# Minibinder design against a phosphopantetheine-binding protein

The target is a phosphopantetheine-binding protein from Actinomycetes.

Target sequence: MTVGRLSSDSATALPDTVREIWNDVLGVTGASSQTFFELGGQSISAVRITARVEEELGVEVGLGDLFEDPDLDAFVAIVSRAADARGTRTTDR

Starting binder: PPSEEDRRAAKAYLRRLIRKLGDLSPRERRRLNRVIEGDDDDELSRAIMRMYLRYVRKFGPAQ

In silico complex, binder last:
Amino acid sequence: MTVGRLSSDSATALPDTVREIWNDVLGVTGASSQTFFELGGQSISAVRITARVEEELGVEVGLGDLFEDPDLDAFVAIVSRAADARGTRTTDR
Amino acid sequence: PPSEEDRRAAKAYLRRLIRKLGDLSPRERRRLNRVIEGDDDDELSRAIMRMYLRYVRKFGPAQ
Repeated sequence: MTVGRLSSDSATALPDTVREIWNDVLGVTGASSQTFFELGGQSISAVRITARVEEELGVEVGLGDLFEDPDLDAFVAIVSRAADARGTRTTDR
Repeated sequence: PPSEEDRRAAKAYLRRLIRKLGDLSPRERRRLNRVIEGDDDDELSRAIMRMYLRYVRKFGPAQ
């Protein structure tokens, strides 16, 4: 069952990848509703998160998006919106 | 606490911000270089935030 859904849809893979990056950098090991700063986030971790998002998903997000102190769900939404904007612009000039 | 890899990436990022800004004074460059060469994560984090906000104000999402 799960094998059939793992690789196919970037919209599905994007939230899971963002969650993995967030949890890995911020040291989250379970469900958490804490915000970036509540989890001990800072500029160093913000740089790491945004760099991995760009490397793994090709989506550019700014440090300001983390400095607004989102929780994980809000950050996933931010990355998803940035990905949608990128896709809208991929008429490829 | 940040890993050594995280600190390395953060320092590289700050160097890129300094390069993109292009108009920093010699005193400010020396201060930022000391922060980059040092081991104070709080100084590094503050320097990144300050330079990022300066970059955004100068080149940022303004349409």

All structures and binding effects described here are predicted by computation, not measured at the bench.

## 1. I48E + Y52R

Both mutations fall in binder helix 3. Ile48 rests against the target's Ser43, while Tyr52 covers the target's Leu63, Gly64 and Phe67 and hydrogen-bonds to the Gly64 backbone. Computed binding goes down sharply, and no reliable complex emerges. Charged side chains probably suit this largely nonpolar surface poorly.

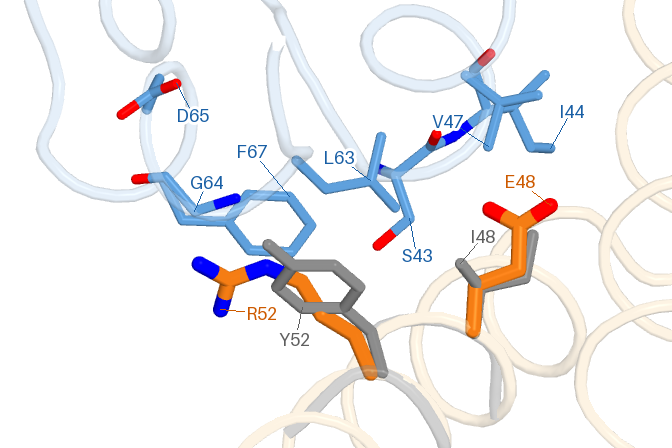
I48E + Y52R overlaid on the parent pose near target Ser43, Leu63, Gly64 and Phe67, with old side chains gray, new ones orange and target residues blue. Dashes in these pictures mark polar contacts in a single prediction; only those that persist from model to model count as bonds in the text.

## 2. P2W + I48H

The binder's Pro2, in the N-terminal loop, touches target Ile44, and its Ile48 touches target Ser43. Predicted affinity is much lower, with no dependable binding position. Either the bulky tryptophan or the more polar histidine could be responsible.

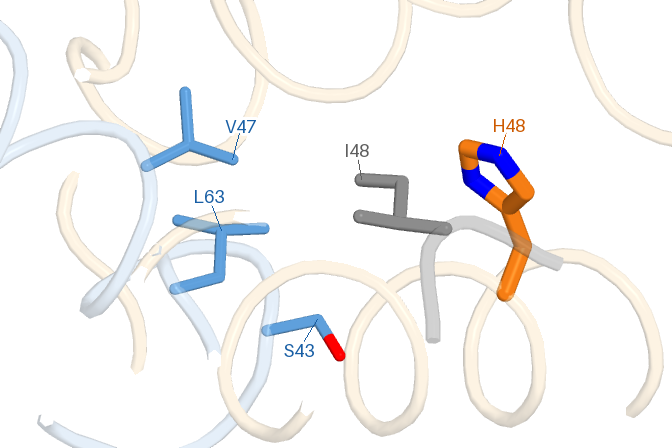
I48H overlaid on the parent pose beside target Ser43, Val47 and Leu63.

## 3. Y13W

Tyr13, in binder helix 1, lies against the target's Val47 and Leu63. With tryptophan here, computed binding goes down. The new ring reaches the same residues, and binder Ser45 gains contact with target Ile44, so the contacts do not explain the loss.

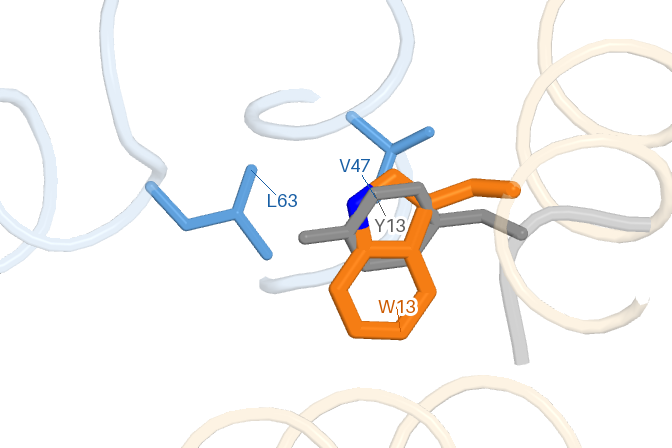
Y13W beside target Val47 and Leu63.

## 4. A10I + I48A

This mutant enlarges binder Ala10, which meets target Ile44 from helix 1, and trims binder Ile48, which meets target Ser43. Predicted affinity is far lower, and the placement becomes uncertain. Crowding at one site, a gap at the other, or both may be the cause.

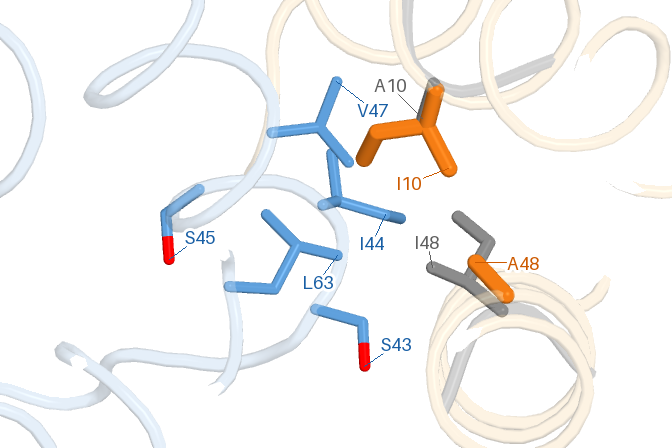
A10I + I48A overlaid on the parent pose near target Ser43, Ile44 and Val47.

## 5. R7V + Y13M

In binder helix 1, Arg7 only grazes target Ile44, whereas Tyr13 sits on target Val47 and Leu63. Computed binding goes down steeply, leaving no trustworthy pose. Flexible methionine may be a poor substitute for a flat ring, although Val7 could also contribute.

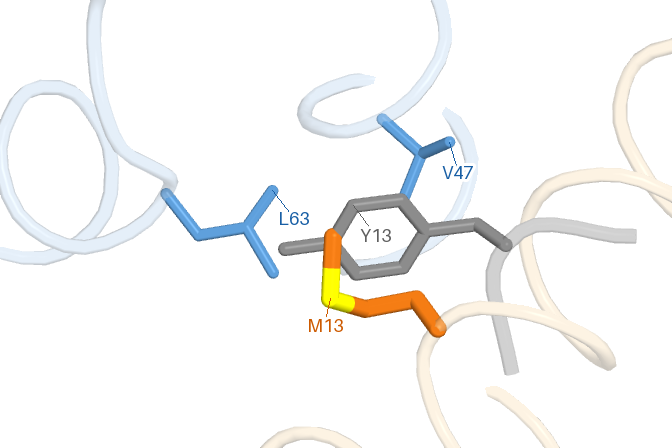
Y13M beside target Val47 and Leu63.

## 6. Y13L + I48N

The binder gives up the Tyr13 ring on target Val47 and Leu63, along with the Ile48 side chain on target Ser43. The mutant has much lower predicted affinity and no clear docking position. Both mutations remove nonpolar surface, which plausibly loosens the packing.

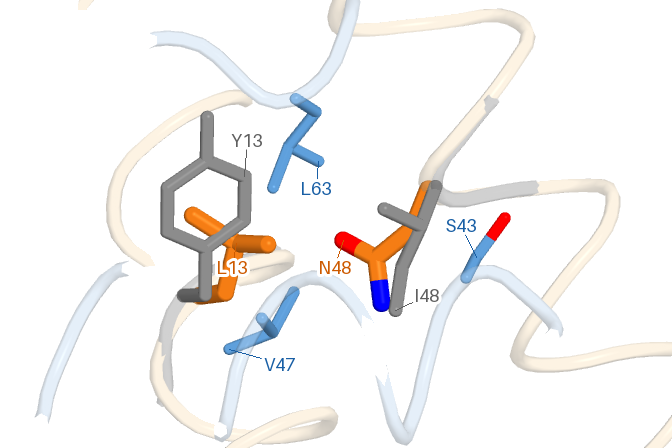
Y13L + I48N overlaid on the parent pose near target Ser43, Val47 and Leu63.

## 7. Y52N

Here binder Tyr52, which spans target Leu63, Gly64 and Phe67, changes alone. Computed binding goes down by a wide margin, and the complex is no longer well defined. Asparagine can form hydrogen bonds, but it is probably too short and polar to replace the ring or reach the target's Gly64 backbone.

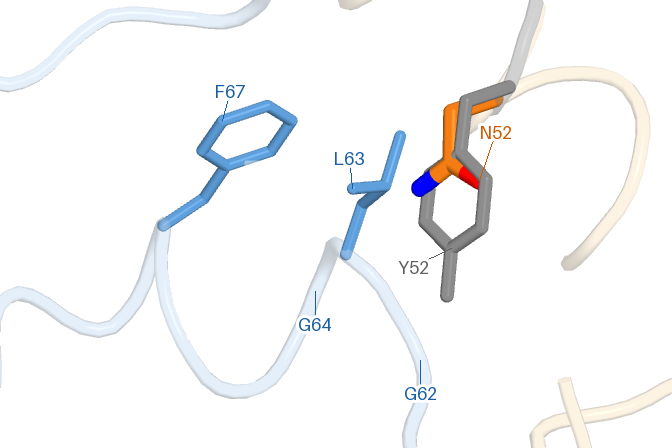
Y52N near target Gly62, Leu63, Gly64 and Phe67.

## 8. A10V

Valine adds two methyl groups to binder Ala10, which contacts target Ile44. Predicted affinity is far lower, with no convincing pose. Both residues are nonpolar, so shape is the likely problem: a branched side chain may hold helix 1 away from the target.

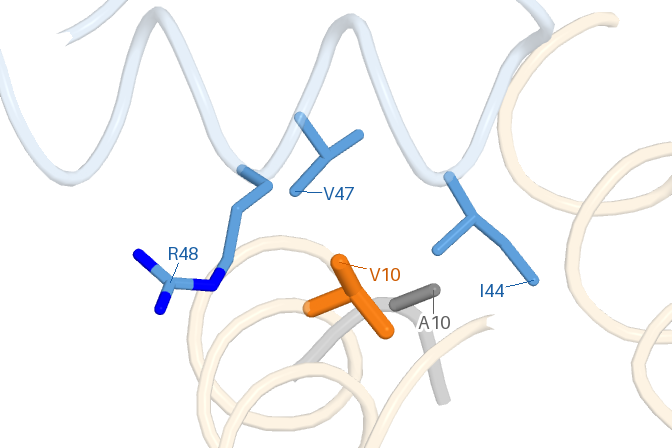
A10V beside target Ile44, Val47 and Arg48.

## 9. D6E + Y13E

Asp6, in binder helix 1, lies against target Arg48 and forms a salt bridge with it, while binder Tyr13 contacts target Val47 and Leu63. With glutamate at both positions, computed binding goes down heavily and the pose is unresolved. Glu6 keeps the charge but lengthens the side chain. Glu13 brings charge to nonpolar neighbors and seems the harsher mutation, though the effects are not separated.

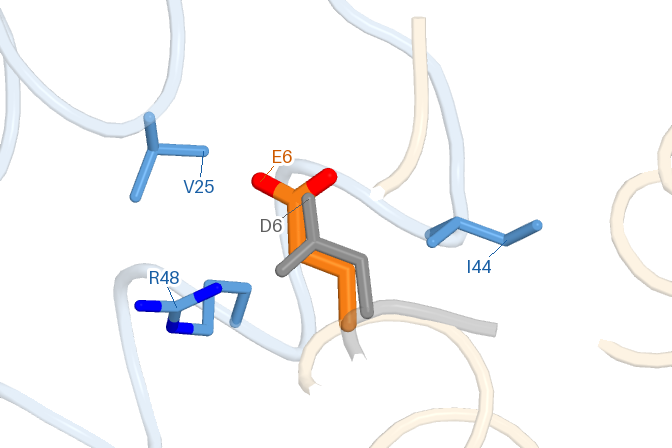
D6E near target Val25, Ile44 and Arg48.

## 10. M49V + Y52D

The binder's Met49 and Tyr52 both reach target Phe67 from helix 3, and Tyr52 also covers target Leu63 and Gly64. Predicted affinity is much lower, and no reliable arrangement is found. The shorter replacements probably leave Phe67 uncovered, with aspartate adding an unfavorable charge.

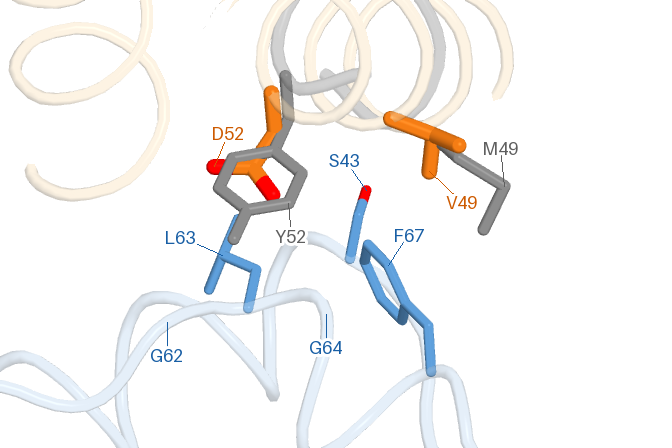
M49V + Y52D near target Ser43, Leu63, Gly64 and Phe67.

## 11. D41F

Asp41, in binder helix 3, lies against target Ile44. With phenylalanine in its place, computed binding goes down sharply and the binder has no settled position. A nonpolar neighbor does not guarantee room for a ring. The aspartate may also stabilize the beginning of its helix, as acidic residues often do.

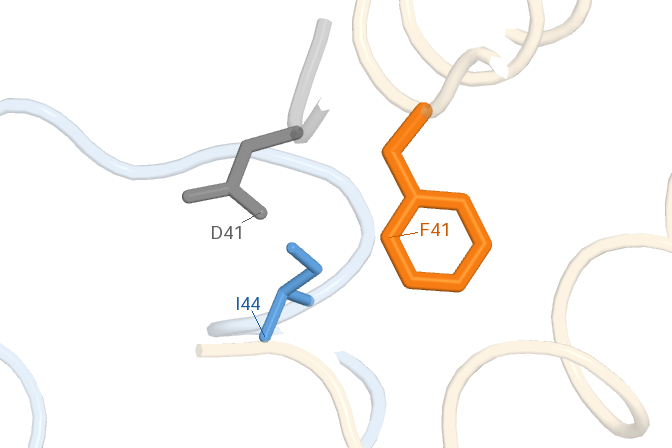
D41F beside target Ile44.

## 12. S45N + R50E

In binder helix 3, Ser45 hydrogen-bonds to target Gln42 and, through a backbone interaction, to target Ser43. Binder Arg50 has no lasting contact with the target. Computed binding goes up, and this mutant becomes the parent sequence.

Asn45 keeps those bonds, packs against target Gln42 and Ile44, and hydrogen-bonds to the backbone of target Ser43 and Ile44. Its amide probably suits the exposed backbone groups where the target's loop enters a helix. Glu50 also stays clear of the target, but it could act through charge or binder stability, so neither mutation can take sole credit.

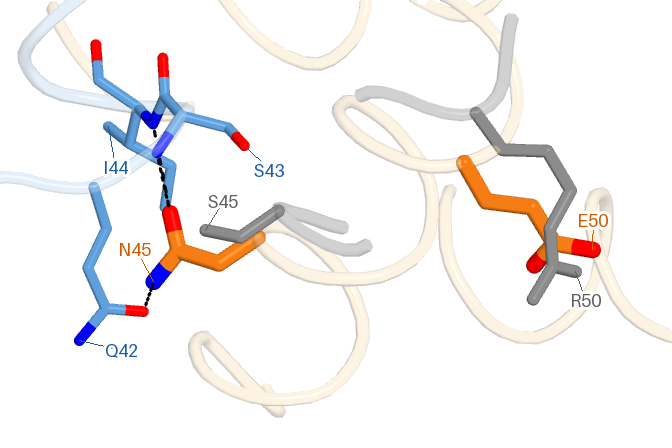
S45N + R50E with target Gln42, Ser43 and Ile44.

## 13. D6Y + N45S

Tyrosine replaces binder Asp6, the partner of target Arg48, and serine returns in place of Asn45, which engages target Gln42, Ser43 and Ile44. Predicted affinity is far lower than for the new parent sequence, with no credible pose. The starting binder docks with Ser45, which casts suspicion on the loss of the acidic side chain, though the reversion may add to it.

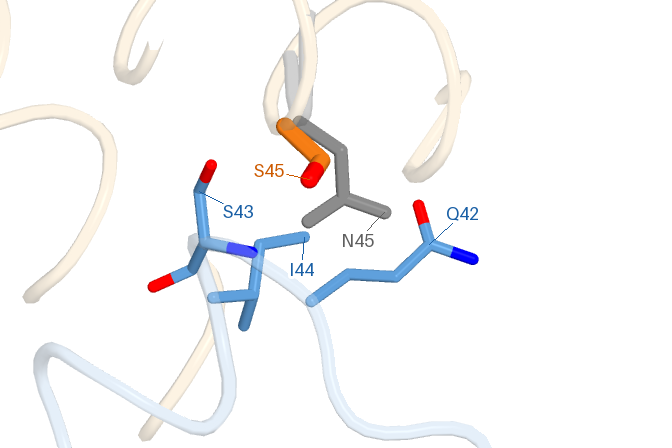
N45S overlaid on the parent pose beside target Gln42, Ser43 and Ile44.

## 14. A10L + I48E

Binder Ala10, against target Ile44, becomes leucine, and binder Ile48, against target Ser43, becomes glutamate. Computed binding goes down steeply, and the docking is uncertain. Leucine may crowd the interface, while glutamate may bury a charge without a partner.

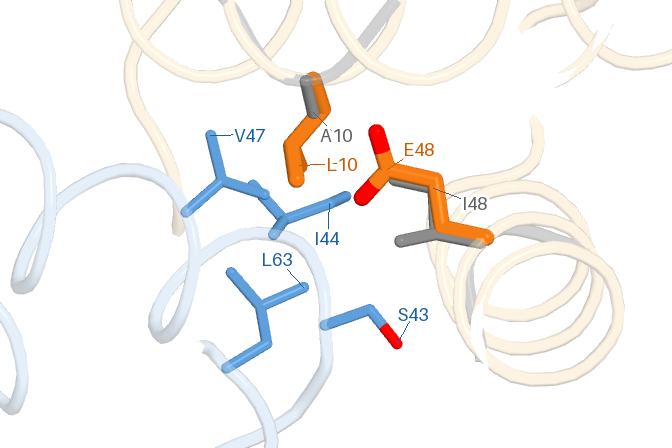
A10L + I48E overlaid on the parent pose near target Ser43, Ile44, Val47 and Leu63.

## 15. A10V + L44S

The binder's Ala10 and Leu44 approach the target's Ile44 from helices 1 and 3, respectively. Mutating both gives much lower predicted affinity and no dependable complex. A10V alone causes a large loss in the starting binder, so this result says little about the serine.

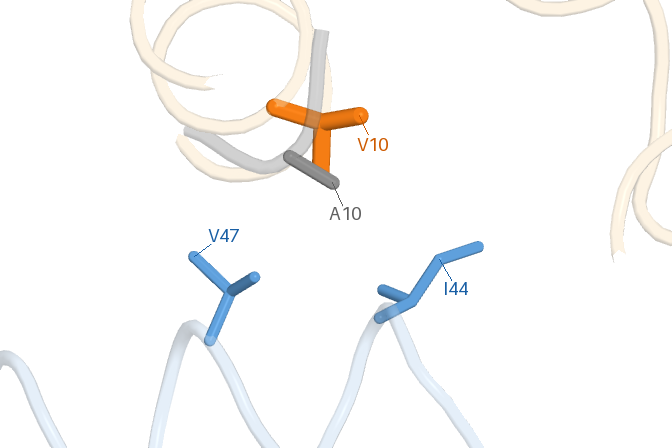
A10V overlaid on the parent pose beside target Ile44 and Val47.

## 16. A10I

Isoleucine now replaces binder Ala10, next to target Ile44, with no accompanying mutation. Computed binding goes down greatly, and a clear pose is again lacking. Every larger residue tried here accompanies a large loss, suggesting room for little more than a methyl group.

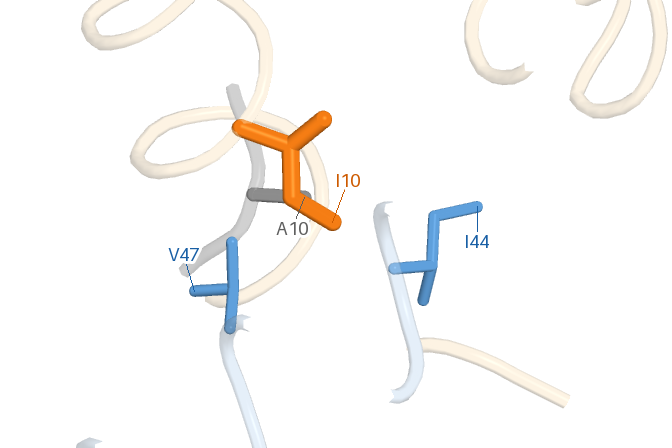
A10I beside target Ile44 and Val47.

## 17. A9V

Ala9, in binder helix 1, only brushes target Val47. With valine here, predicted affinity is higher, and the mutation joins S45N + R50E in the parent sequence. Val9 lightly touches target Val47 and Ala51, and binder Ile48 now also packs against Val47. Position 9 apparently has spare room at the edge of the interface, and filling it may tighten the neighboring contacts.

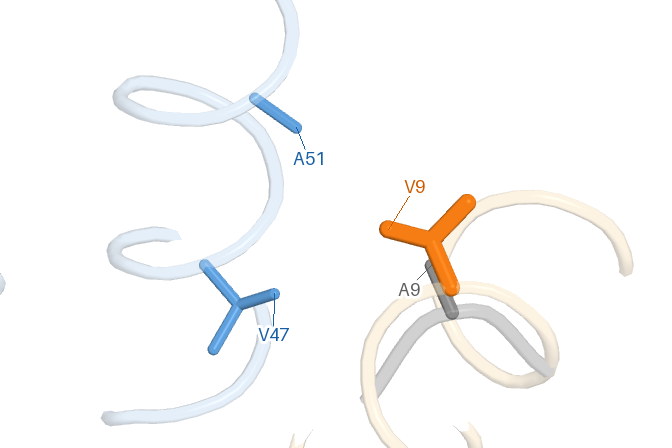
A9V beside target Val47 and Ala51.

## 18. P2L + Y13L

Leucine replaces both binder Pro2, on target Ile44, and binder Tyr13, on target Val47 and Leu63. Computed binding goes down sharply, with no well-defined complex, so the parent sequence is retained. Losing the tyrosine ring or the rigidity of proline could each contribute.

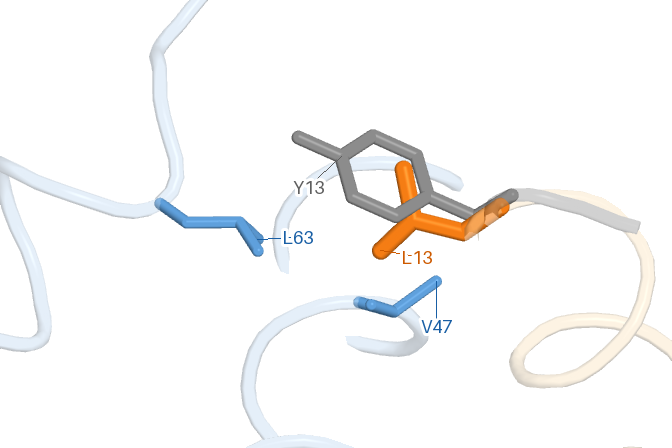
Y13L overlaid on the parent pose beside target Val47 and Leu63.

## The final design and what the target favors

The best design is mutant 17, carrying A9V + S45N + R50E. Its predicted affinity is far higher than that of the starting binder, and its interface is modelled with confidence.

Final binder: PPSEEDRRVAKAYLRRLIRKLGDLSPRERRRLNRVIEGDDDDELNRAIMEMYLRYVRKFGPAQ

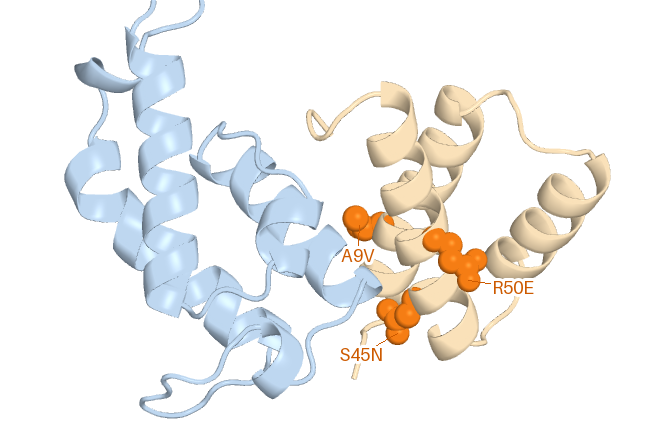
The final complex, with the target pale blue, the binder pale orange and side chains that differ from the start shown as orange spheres.

The predictions favor a close nonpolar fit around the target's Ile44, Val47, Leu63 and Phe67. On the binder, tyrosine is preferred at position 13, over target Val47 and Leu63, and at position 52, where it combines packing with a hydrogen bond to the target's Gly64 backbone. Position 10 favors small alanine, while position 9 benefits from valine. Binder Pro2, Leu44, Ile48 and Met49 complete the packing, though none is tested alone.

Among polar residues, the predictions favor Asn45, introduced together with Glu50, for hydrogen bonding to target Gln42, Ser43 and Ile44. They also support keeping binder Asp6 opposite target Arg48 and binder Asp41 beside target Ile44. The changes to avoid are added bulk at binder position 10, phenylalanine at 41, tryptophan at 13, a short polar residue at 52, and probably charge at 13, 48 or 52.